Side-chain replacements in a nanobody designed against RsfS

The starting nanobody covered a largely hydrophobic stretch of β-sheet, together with the neighbouring loops and C-terminal helices, on the ribosomal silencing factor RsfS from Candidatus Kinetoplastibacterium. All structures and binding outcomes described here were predicted by computer, and none was measured.

Target sequence: MCIDKLQQNIIEILEDLKSQDIVILDTKSNTILFDKMIITTSSSNRHGRAIATNLYKTKNKLNKSIKIEGVENGDWIIVDLEDIVVHIMQKDYRDLYDLESLWNK

Starting nanobody sequence: EVQLVESGGGLVQPGGSLRLSCVGSGRTSDILVTGWYRQAPGQEPEFLARILPYDVTDYADSVKGRFTISRDLAKSTVYLQMDYLKPEDTAVYYCNAGRWGSLEEAWGQGTQVTVSS

Here is the predicted structure of the unmutated complex.
Amino acid sequence: MCIDKLQQNIIEILEDLKSQDIVILDTKSNTILFDKMIITTSSSNRHGRAIATNLYKTKNKLNKSIKIEGVENGDWIIVDLEDIVVHIMQKDYRDLYDLESLWNK
Amino acid sequence: EVQLVESGGGLVQPGGSLRLSCVGSGRTSDILVTGWYRQAPGQEPEFLARILPYDVTDYADSVKGRFTISRDLAKSTVYLQMDYLKPEDTAVYYCNAGRWGSLEEAWGQGTQVTVSS
């Protein structure tokens, strides 16, 4: 499975769970640890945890090792899918840390 | 609670180098983002660099190619390597950190960098 197919599968899950403002960024110039970052907005910590749980439950379909951080708090959750890292953030956290600015040059 | 302490500032000649350290203490496992800023007298604070989870780095255009941010998680320390320093780099340098579950960033006290002949 190529990274584009992995990306499409992740996007389908995020859309199915009604996460908002999905952004896909190329991170090759910022790190060597992964190739793409996906950022999406959750409406609550419970919604963010539900998104993360669904990504985890589909690990066989994604054919990836999945590591999740921040799920206990839920305001900002990071899902590591090896080639792609997904940030699930409540709007206040997304606005404060402005990860997208890394690419707005 | 998290406390940050900067060190490594000092006087250096133009063209020289310094490495700043930002050492965290307290609940450092909660730190997600660490950044460096500077402020010269009578000026607004200026963003320089930040390091995000999984070593994703971000630099202001004014310092790209001259400054490098890095970290050592085992030591709870973030570094700013500053090369090819110019008199215009003279300022107080601050680190800050954003954490899980908080919309308030922690700030260090600052360290002075002076670039002069």
């Amino acid at each position: 499975m190529c990274i584009d197919k992995l990306q499409q599968n992740i996007i389908e899950i995020l859309e199915d769970l009604k996460s908002q403002d999905i952004v896909i960024l190329d991170t090759k110039s910022n790190t060597i640890l992964f190739d793409k970052m996906i950022i999406t907005t959750s409406s609550s910590n419970r919604h963010g945890r539900a998104i993360a749980t669904n990504l985890y439950k589909t690990k066989n379909k994604l054919n990836k090792s999945i590591k999740i951080e921040g799920v206990e708090n839920g305001d900002w959750i990071i899902v590591d899918l090896e080639d792609i890292v997904v940030h699930i953030m409540q709007k206040d956290y997304r606005d404060l840390y402005d990860l997208e600015s890394l690419w707005n040059k | 609670e998290v406390q940050l302490v900067e060190s490594g500032g000092g006087l250096v000649q133009p063209g020289g180098s310094l490495r700043l350290s930002c050492v965290g203490s307290g609940r450092t496992s909660d730190i997600l983002v660490t950044g460096w800023y500077r402020q010269a007298p009578g000026q607004e604070p200026e963003f320089l660099a930040r390091i995000l989870p999984y070593d994703v780095t971000d630099y202001a255009d004014s310092v790209k190619g001259r400054f490098t941010i890095s970290r050592d998680l085992a030591k709870s320390t973030v570094y700013l390597q500053m090369d090819y320093l110019k008199p215009e780099d003279t300022a107080v340098y601050y680190c800050n950190a954003g954490r899980w579950g908080s919309l308030e960033e922690a700030w260090g006290q600052g360290t002075q960098v002076t670039v002069s002949s």

Numbering is sequential along each chain and follows no antibody scheme. Initially, the nanobody's CDR1 loop lay against target Trp76 and Tyr97, CDR2 stretched from target Phe34 to Leu102, and CDR3 ran from target Glu69 to the helix carrying Tyr93. Each trial was made on the best design so far and compared with it.

Trial 1 combined Leu52→Val in CDR2 with Gly98→Ser in CDR3. Leu52 had rested on target Leu99, and Gly98 had grazed target Tyr97. The prediction for this pair was a worse binder, and it was dropped. The variant could not be placed reliably on the target. The shorter valine may have fallen short of Leu99, or serine may have disturbed the loop.

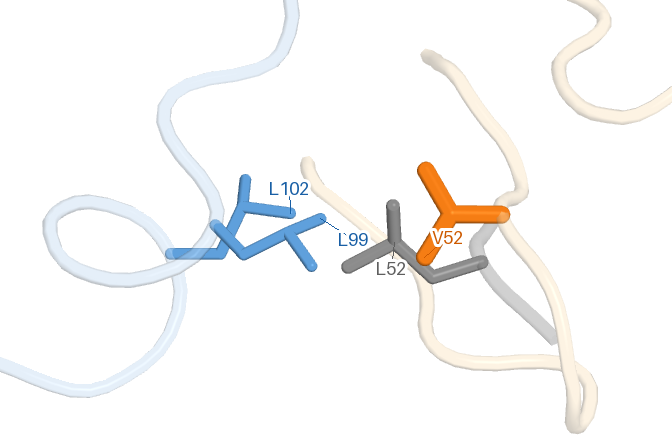
Leu52→Val near target Leu99 and Leu102, with the old side chain gray, the new one orange and target residues blue. Each close-up shows one of several predicted models, with close polar atoms joined by dashes; a bond that most other predictions lack is treated as absent in the text.

Trial 2 paired Asp55→Thr in CDR2 with Gly98→Pro. Asp55 had only brushed target Asn30, Thr31 and Leu33, as Gly98 had Tyr97. Against the target, the variant was predicted to perform worse than the starting design, which was retained. Its binding position was uncertain. Such light contacts explained little, although proline restricts the backbone and may have reshaped CDR3.

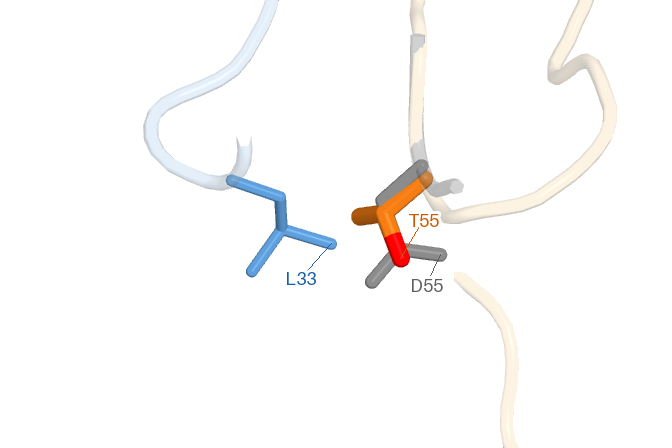
Asp55→Thr beside target Leu33, laid onto the earlier design's pose.

Trial 3 made Val33→Leu in CDR1 and Trp100→Arg in CDR3. Val33 had contacted target Trp76 and Tyr97, while Trp100 had covered target Glu69, Gly70, Trp76 and Ile78. With these replacements, the nanobody was predicted to be a far tighter partner, and it became the best design so far. Leu33 kept the same aromatic neighbours. Arg100 lay along target Gly70 and Asn73 and hydrogen-bonded to the backbone of Trp76. Elsewhere, binder Leu32 reached target Ile78, binder Pro53 reached target His87, and the backbone of binder Gly101 bonded to target Asp75. A flexible, positive side chain plausibly suited this acidic loop better than a rigid ring, though the two replacements were not separated.

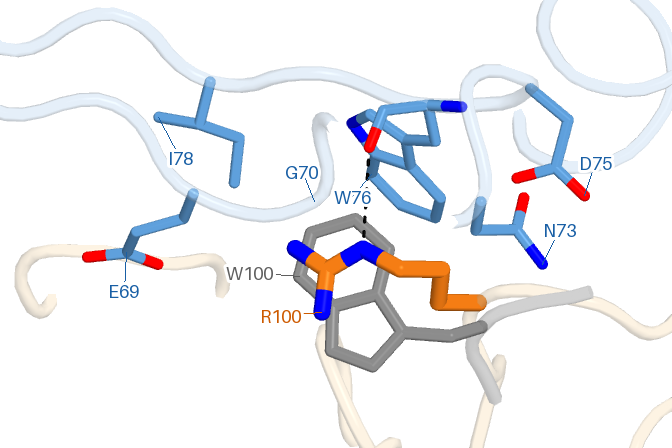
Trp100→Arg among target Glu69, Gly70, Asn73, Asp75, Trp76 and Ile78.

Trial 4 introduced Arg50→Leu in CDR2 and Arg100→Tyr. Arg50 had hydrogen-bonded to target Ser101 and the backbone of Tyr97, Asp98 and Leu99, and Arg100 to the backbone of Trp76. Once both were replaced, the nanobody became a far weaker binder in the prediction, and the variant was discarded. No dependable complex emerged. The loss of positive charge and hydrogen-bond donors at both sites was a possible cause.

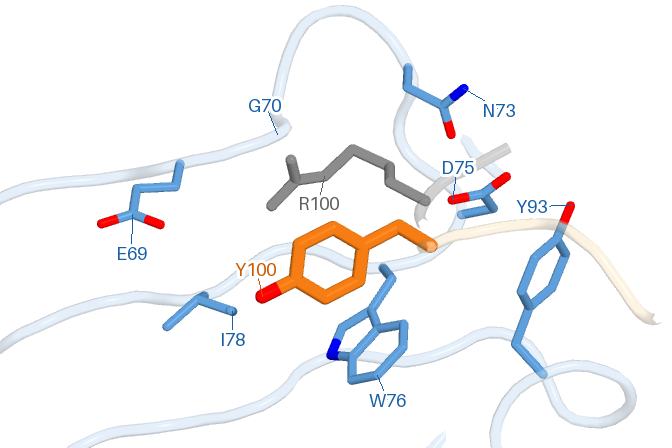
Arg100→Tyr near target Glu69, Asn73, Asp75 and Trp76, laid onto the earlier design's pose.

Trial 5 tested Leu32→Ile and Leu33→Val in CDR1. Leu32 had touched target Trp76 and Ile78, and Leu33 target Trp76 and Tyr97. Together, these changes left the predicted affinity about the same, and the leucines were kept. Ile32 touched only Trp76, while Val33 retained both aromatic partners. Binder Leu52 gained target Leu102 and binder Gly101 a backbone bond to target Tyr93, but binder Arg50, Pro53 and Val56 lost target Ser101, His87 and Thr31, respectively. CDR1 apparently tolerated similar aliphatic residues. Because restoring Val33 cost little here, Arg100 seemed the likelier source of the earlier gain.

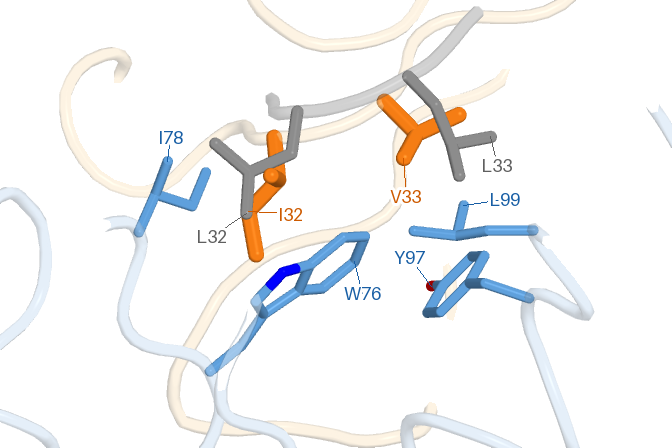
Leu32→Ile and Leu33→Val beside target Trp76, Ile78, Tyr97 and Leu99.

Trial 6 combined Leu52→Glu with Arg99→Trp in CDR3. Leu52 had sat against target Leu99, and the backbone of Arg99 had bonded to target Tyr97. The computed verdict was a far worse binder, so neither replacement was kept. The variant had no well-defined position on the target. A carboxylate beside Leu99 would probably be costly to bury, and the bulky tryptophan may also have shifted CDR3.

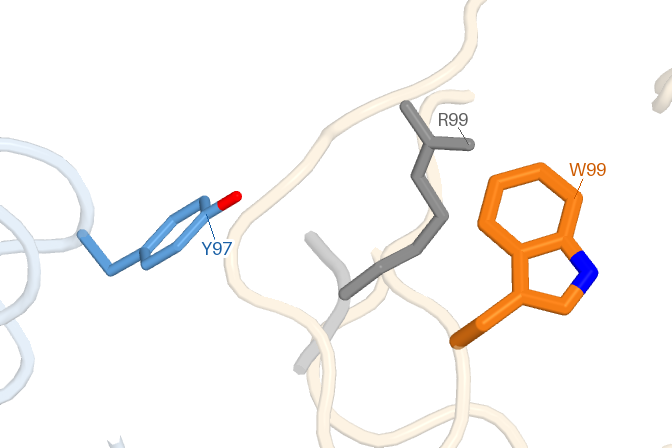
Arg99→Trp beside target Tyr97, laid onto the earlier design's pose.

Trial 7 made Val56→Leu in CDR2 and Arg100→Trp. Val56 had leaned on target Thr31 and Phe34, and Arg100 had contacted target Gly70, Asn73 and the Trp76 backbone. This variant was predicted to perform far worse than the best design so far and was set aside. Its placement was unreliable. Restoring tryptophan may have undone the benefit of arginine at the acidic loop, and the effect of Leu56 could not be judged separately.

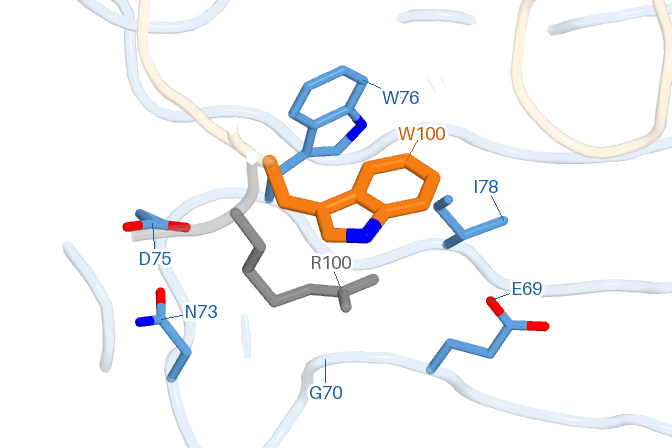
Arg100→Trp near target Glu69, Asn73, Asp75 and Trp76, laid onto the earlier design's pose.

Trial 8 introduced Tyr54→Glu and Val56→Thr in CDR2. Tyr54 had lain against target Phe34, Asp80 and Val85, bonding to Glu69 and Asp80 and, through its backbone, to Thr31. Val56 had adjoined Thr31 and Phe34. The target was expected to find this variant a far looser partner, and it was not retained. No credible binding arrangement was obtained. Glutamate would have brought negative charge toward target carboxylates, and both replacements probably reduced the hydrophobic cover over Phe34.

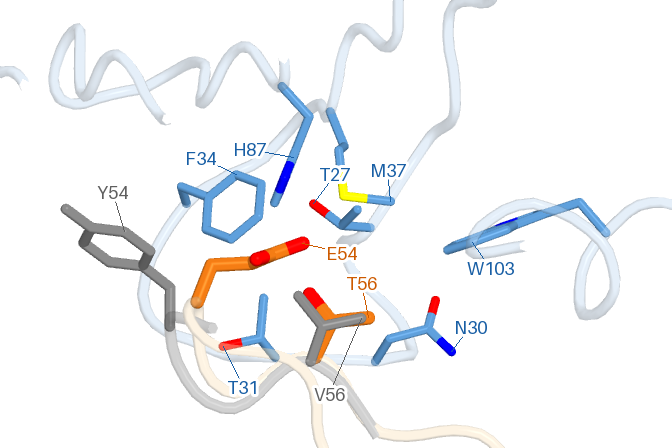
Tyr54→Glu and Val56→Thr near target Asn30, Thr31, Phe34 and Met37, laid onto the earlier design's pose.

Trial 9 paired Leu32→Asp with Asp55→Arg. Leu32 had covered target Trp76 and Ile78, and Asp55 had by then settled against target Leu33. With both introduced, the modelled binding became far weaker, and the pair was dropped. The complex was too uncertain to assign contacts. Aspartate was probably ill suited to the nonpolar Trp76 surface, although the charge reversal at position 55 may have contributed.

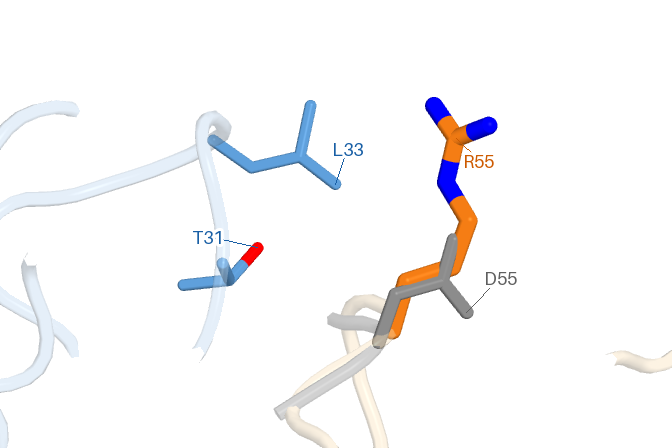
Asp55→Arg near target Thr31 and Leu33.

Trial 10 tested Arg50→Ile and Tyr59→Met in CDR2. Arg50 had bonded to target Ser101 and the backbone from Tyr97 to Leu99, whereas Tyr59 had only skimmed target Lys105. The changes greatly decreased the predicted affinity and were discarded. The variant could not be positioned with confidence. As in trial 4, an aliphatic residue at position 50 faced a polar stretch, a possible mismatch that neither trial isolated.

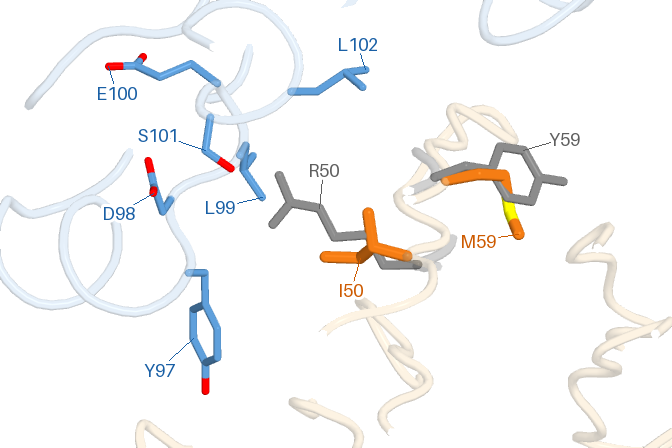
Arg50→Ile and Tyr59→Met near target residues Tyr97 to Leu102, laid onto the earlier design's pose.

Trial 11 combined Leu52→Phe with Tyr54→Arg. Leu52 had touched target Leu99, and Tyr54 had spanned target Phe34 and Val85 while bonding to Thr31, Glu69 and Asp80. The prediction was a far worse binder, leaving the best design so far unchanged. Phe52 reached both Leu99 and Leu102. Arg54 stayed on Phe34 and formed a salt bridge with Asp80, but lost Val85 and the bonds to Thr31 and Glu69. Binder Thr57 also lost its backbone pairing with target Asn30. The salt bridge apparently could not make up for the tyrosine's fit.

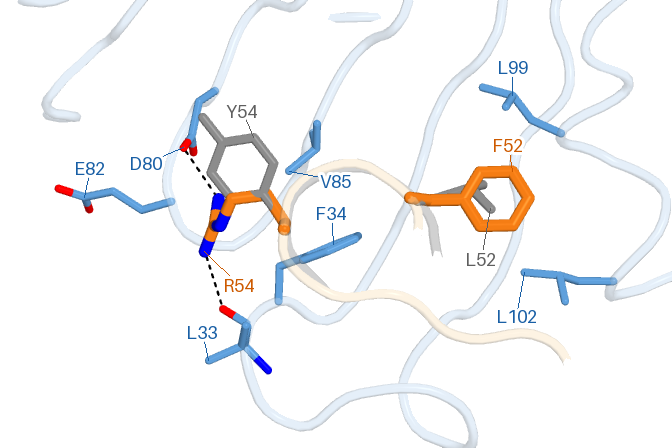
Leu52→Phe and Tyr54→Arg with target Phe34, Asp80, Val85, Leu99 and Leu102.

Trial 12 made Leu33→Ala and Arg100→Trp. Binder Leu33 had bridged target Trp76 and Tyr97, and Arg100 had lain along target Gly70 and Asn73, bonded to the Trp76 backbone. The variant was computed to perform far worse and was not kept. Its orientation on the target was unresolved. Alanine may have left a gap between the aromatic rings, but losing Arg100 could also have accounted for the result.

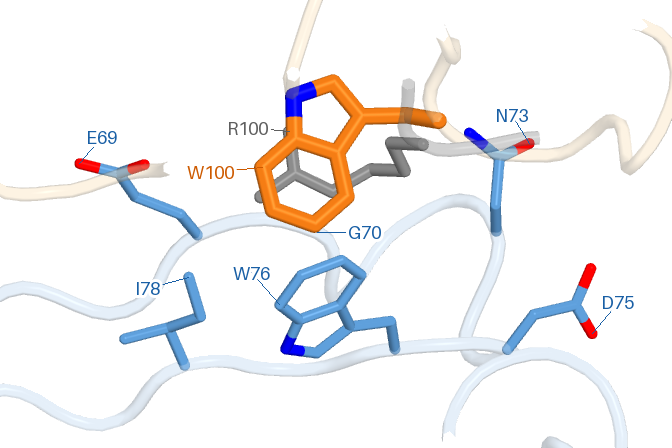
Arg100→Trp among target Glu69, Gly70, Asn73, Asp75, Trp76 and Ile78.

Trial 13 introduced Leu52→Tyr and Val56→Leu. Leu52 had contacted target Leu99, and Val56 target Thr31 and Phe34. With this pair, the nanobody was predicted to be a tighter partner and became the best design so far. Tyr52 covered Leu99 and Leu102, while Leu56 left Phe34 and touched Asn30, Thr31 and Leu102. Binder Tyr54 gained target Leu33, and Arg100 gained contact with target Glu69, including a bond to its backbone. Binder Leu32 lost target Ile78, and Arg50 lost its bonds to the Tyr97 and Asp98 backbone. The larger side chains probably buried Leu102 more fully, though neither could be credited alone.

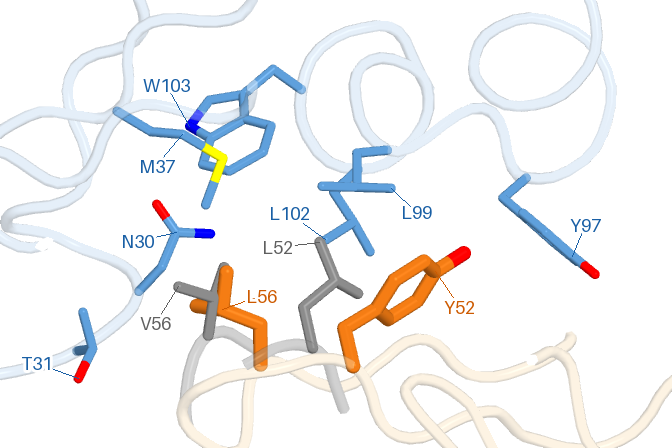
Leu52→Tyr and Val56→Leu with target Asn30, Thr31, Leu99 and Leu102.

Trial 14 paired Leu33→Gly with Gly101→Asp in CDR3. Binder Leu33 had rested on target Trp76 and Tyr97, and the Gly101 backbone had bonded to target Asp75. Once these were introduced, the predicted binding became far weaker, and both were dropped. No trustworthy complex was produced. Glycine offered no side chain to the aromatic pair, and the new aspartate may have been repelled by Asp75.

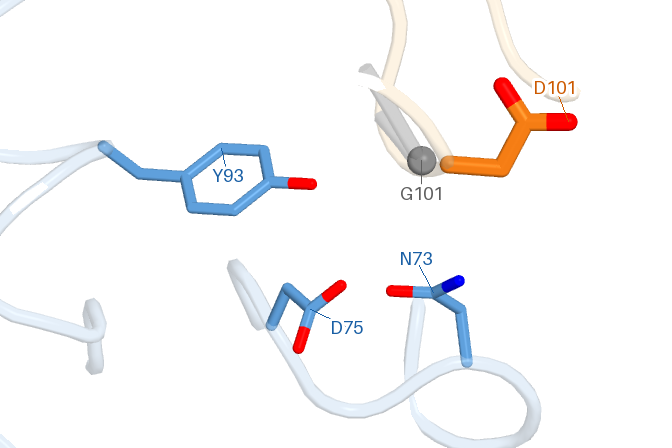
Gly101→Asp near target Asn73, Asp75 and Tyr93.

Trial 15 tested Tyr54→His and Gly98→Ser. Tyr54 had touched target Leu33, Phe34 and Val85 and bonded to Asp80, while Gly98 had made marginal contact with target Tyr97. The changes sharply decreased the predicted affinity and were not carried forward. His54 kept Phe34, Val85 and the Asp80 bond but lost Leu33. Ser98 pressed against Tyr97, and binder Glu105 lost its contact with that ring. These modest shifts hardly explained so large a drop, although histidine may have filled the site less well.

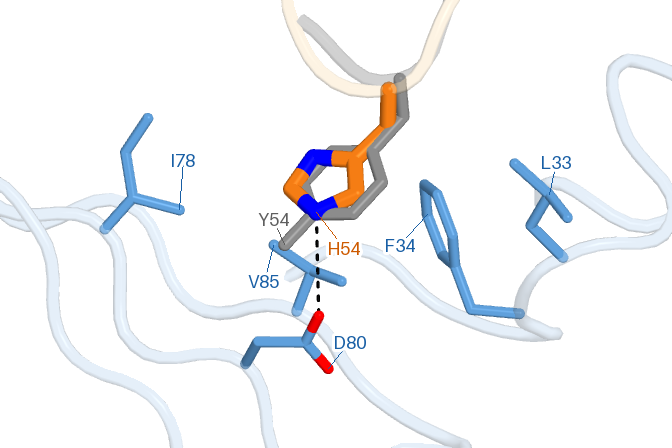
Tyr54→His with target Leu33, Phe34, Ile78, Asp80 and Val85.

Trial 16 combined Tyr54→Phe with Leu56→Phe. Tyr54 had bonded to target Asp80 from its place against Leu33, Phe34 and Val85, and Leu56 had touched target Asn30, Thr31 and Leu102. The predicted result was a far worse binder, and the variant was discarded. Its placement was doubtful. Phe54 lacked the hydroxyl for Asp80, and a ring at position 56 may have been too bulky.

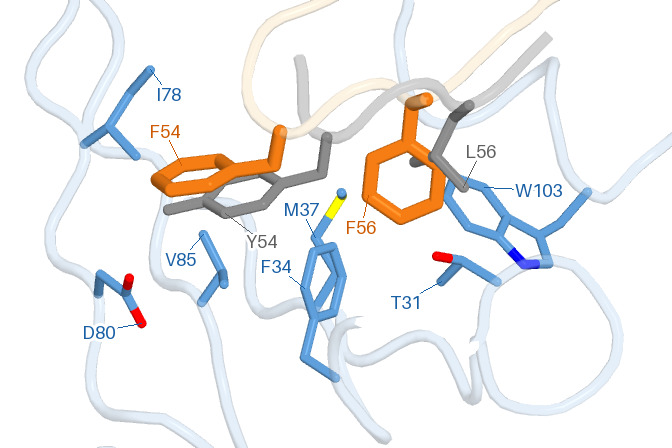
Tyr54→Phe and Leu56→Phe near target Thr31, Phe34, Asp80 and Val85, laid onto the earlier design's pose.

The best design overall came from trial 13 and carried Val33→Leu, Leu52→Tyr, Val56→Leu and Trp100→Arg. It was predicted to bind far better than the start, with moderate confidence in the modelled interface.

Final nanobody sequence: EVQLVESGGGLVQPGGSLRLSCVGSGRTSDILLTGWYRQAPGQEPEFLARIYPYDLTDYADSVKGRFTISRDLAKSTVYLQMDYLKPEDTAVYYCNAGRRGSLEEAWGQGTQVTVSS

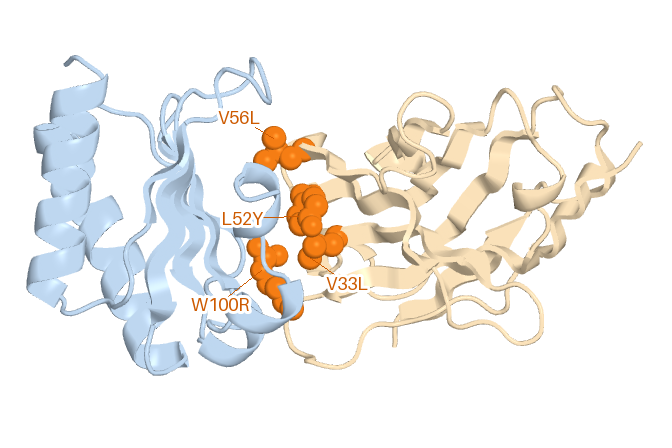
The final complex, with the target pale blue, the binder pale orange and side chains that differ from the start as orange spheres.

Overall, the predictions favored hydrophobic cover over the target's nonpolar patches and matching polar groups at their acidic edges. Binder positions 32 and 33 suited medium-sized aliphatic residues against target Trp76 and Tyr97, and Tyr52 with Leu56 suited the target's Leu99 and Leu102 patch. Position 54 favored tyrosine, which offered a ring to target Phe34 and Val85 and a hydroxyl to Asp80. Position 100 favored arginine, which in the final model formed a salt bridge with target Glu69 and bonded to the backbone of Glu69 and Trp76. Backbone bonds from binder Arg99, Gly101 and Ser102 to target Tyr97, Asp75 and Tyr93 further supported CDR3.

The predictions disfavored variants with acidic residues at binder positions 32, 52, 54 or 101, alanine or glycine at 33, or any tested substitute for Tyr54, Gly98 or Arg100. Aliphatic replacements of Arg50 also fared poorly, although its bonds were not prominent in the final interface. Because every trial changed two residues, these preferences remained inferences from paired replacements.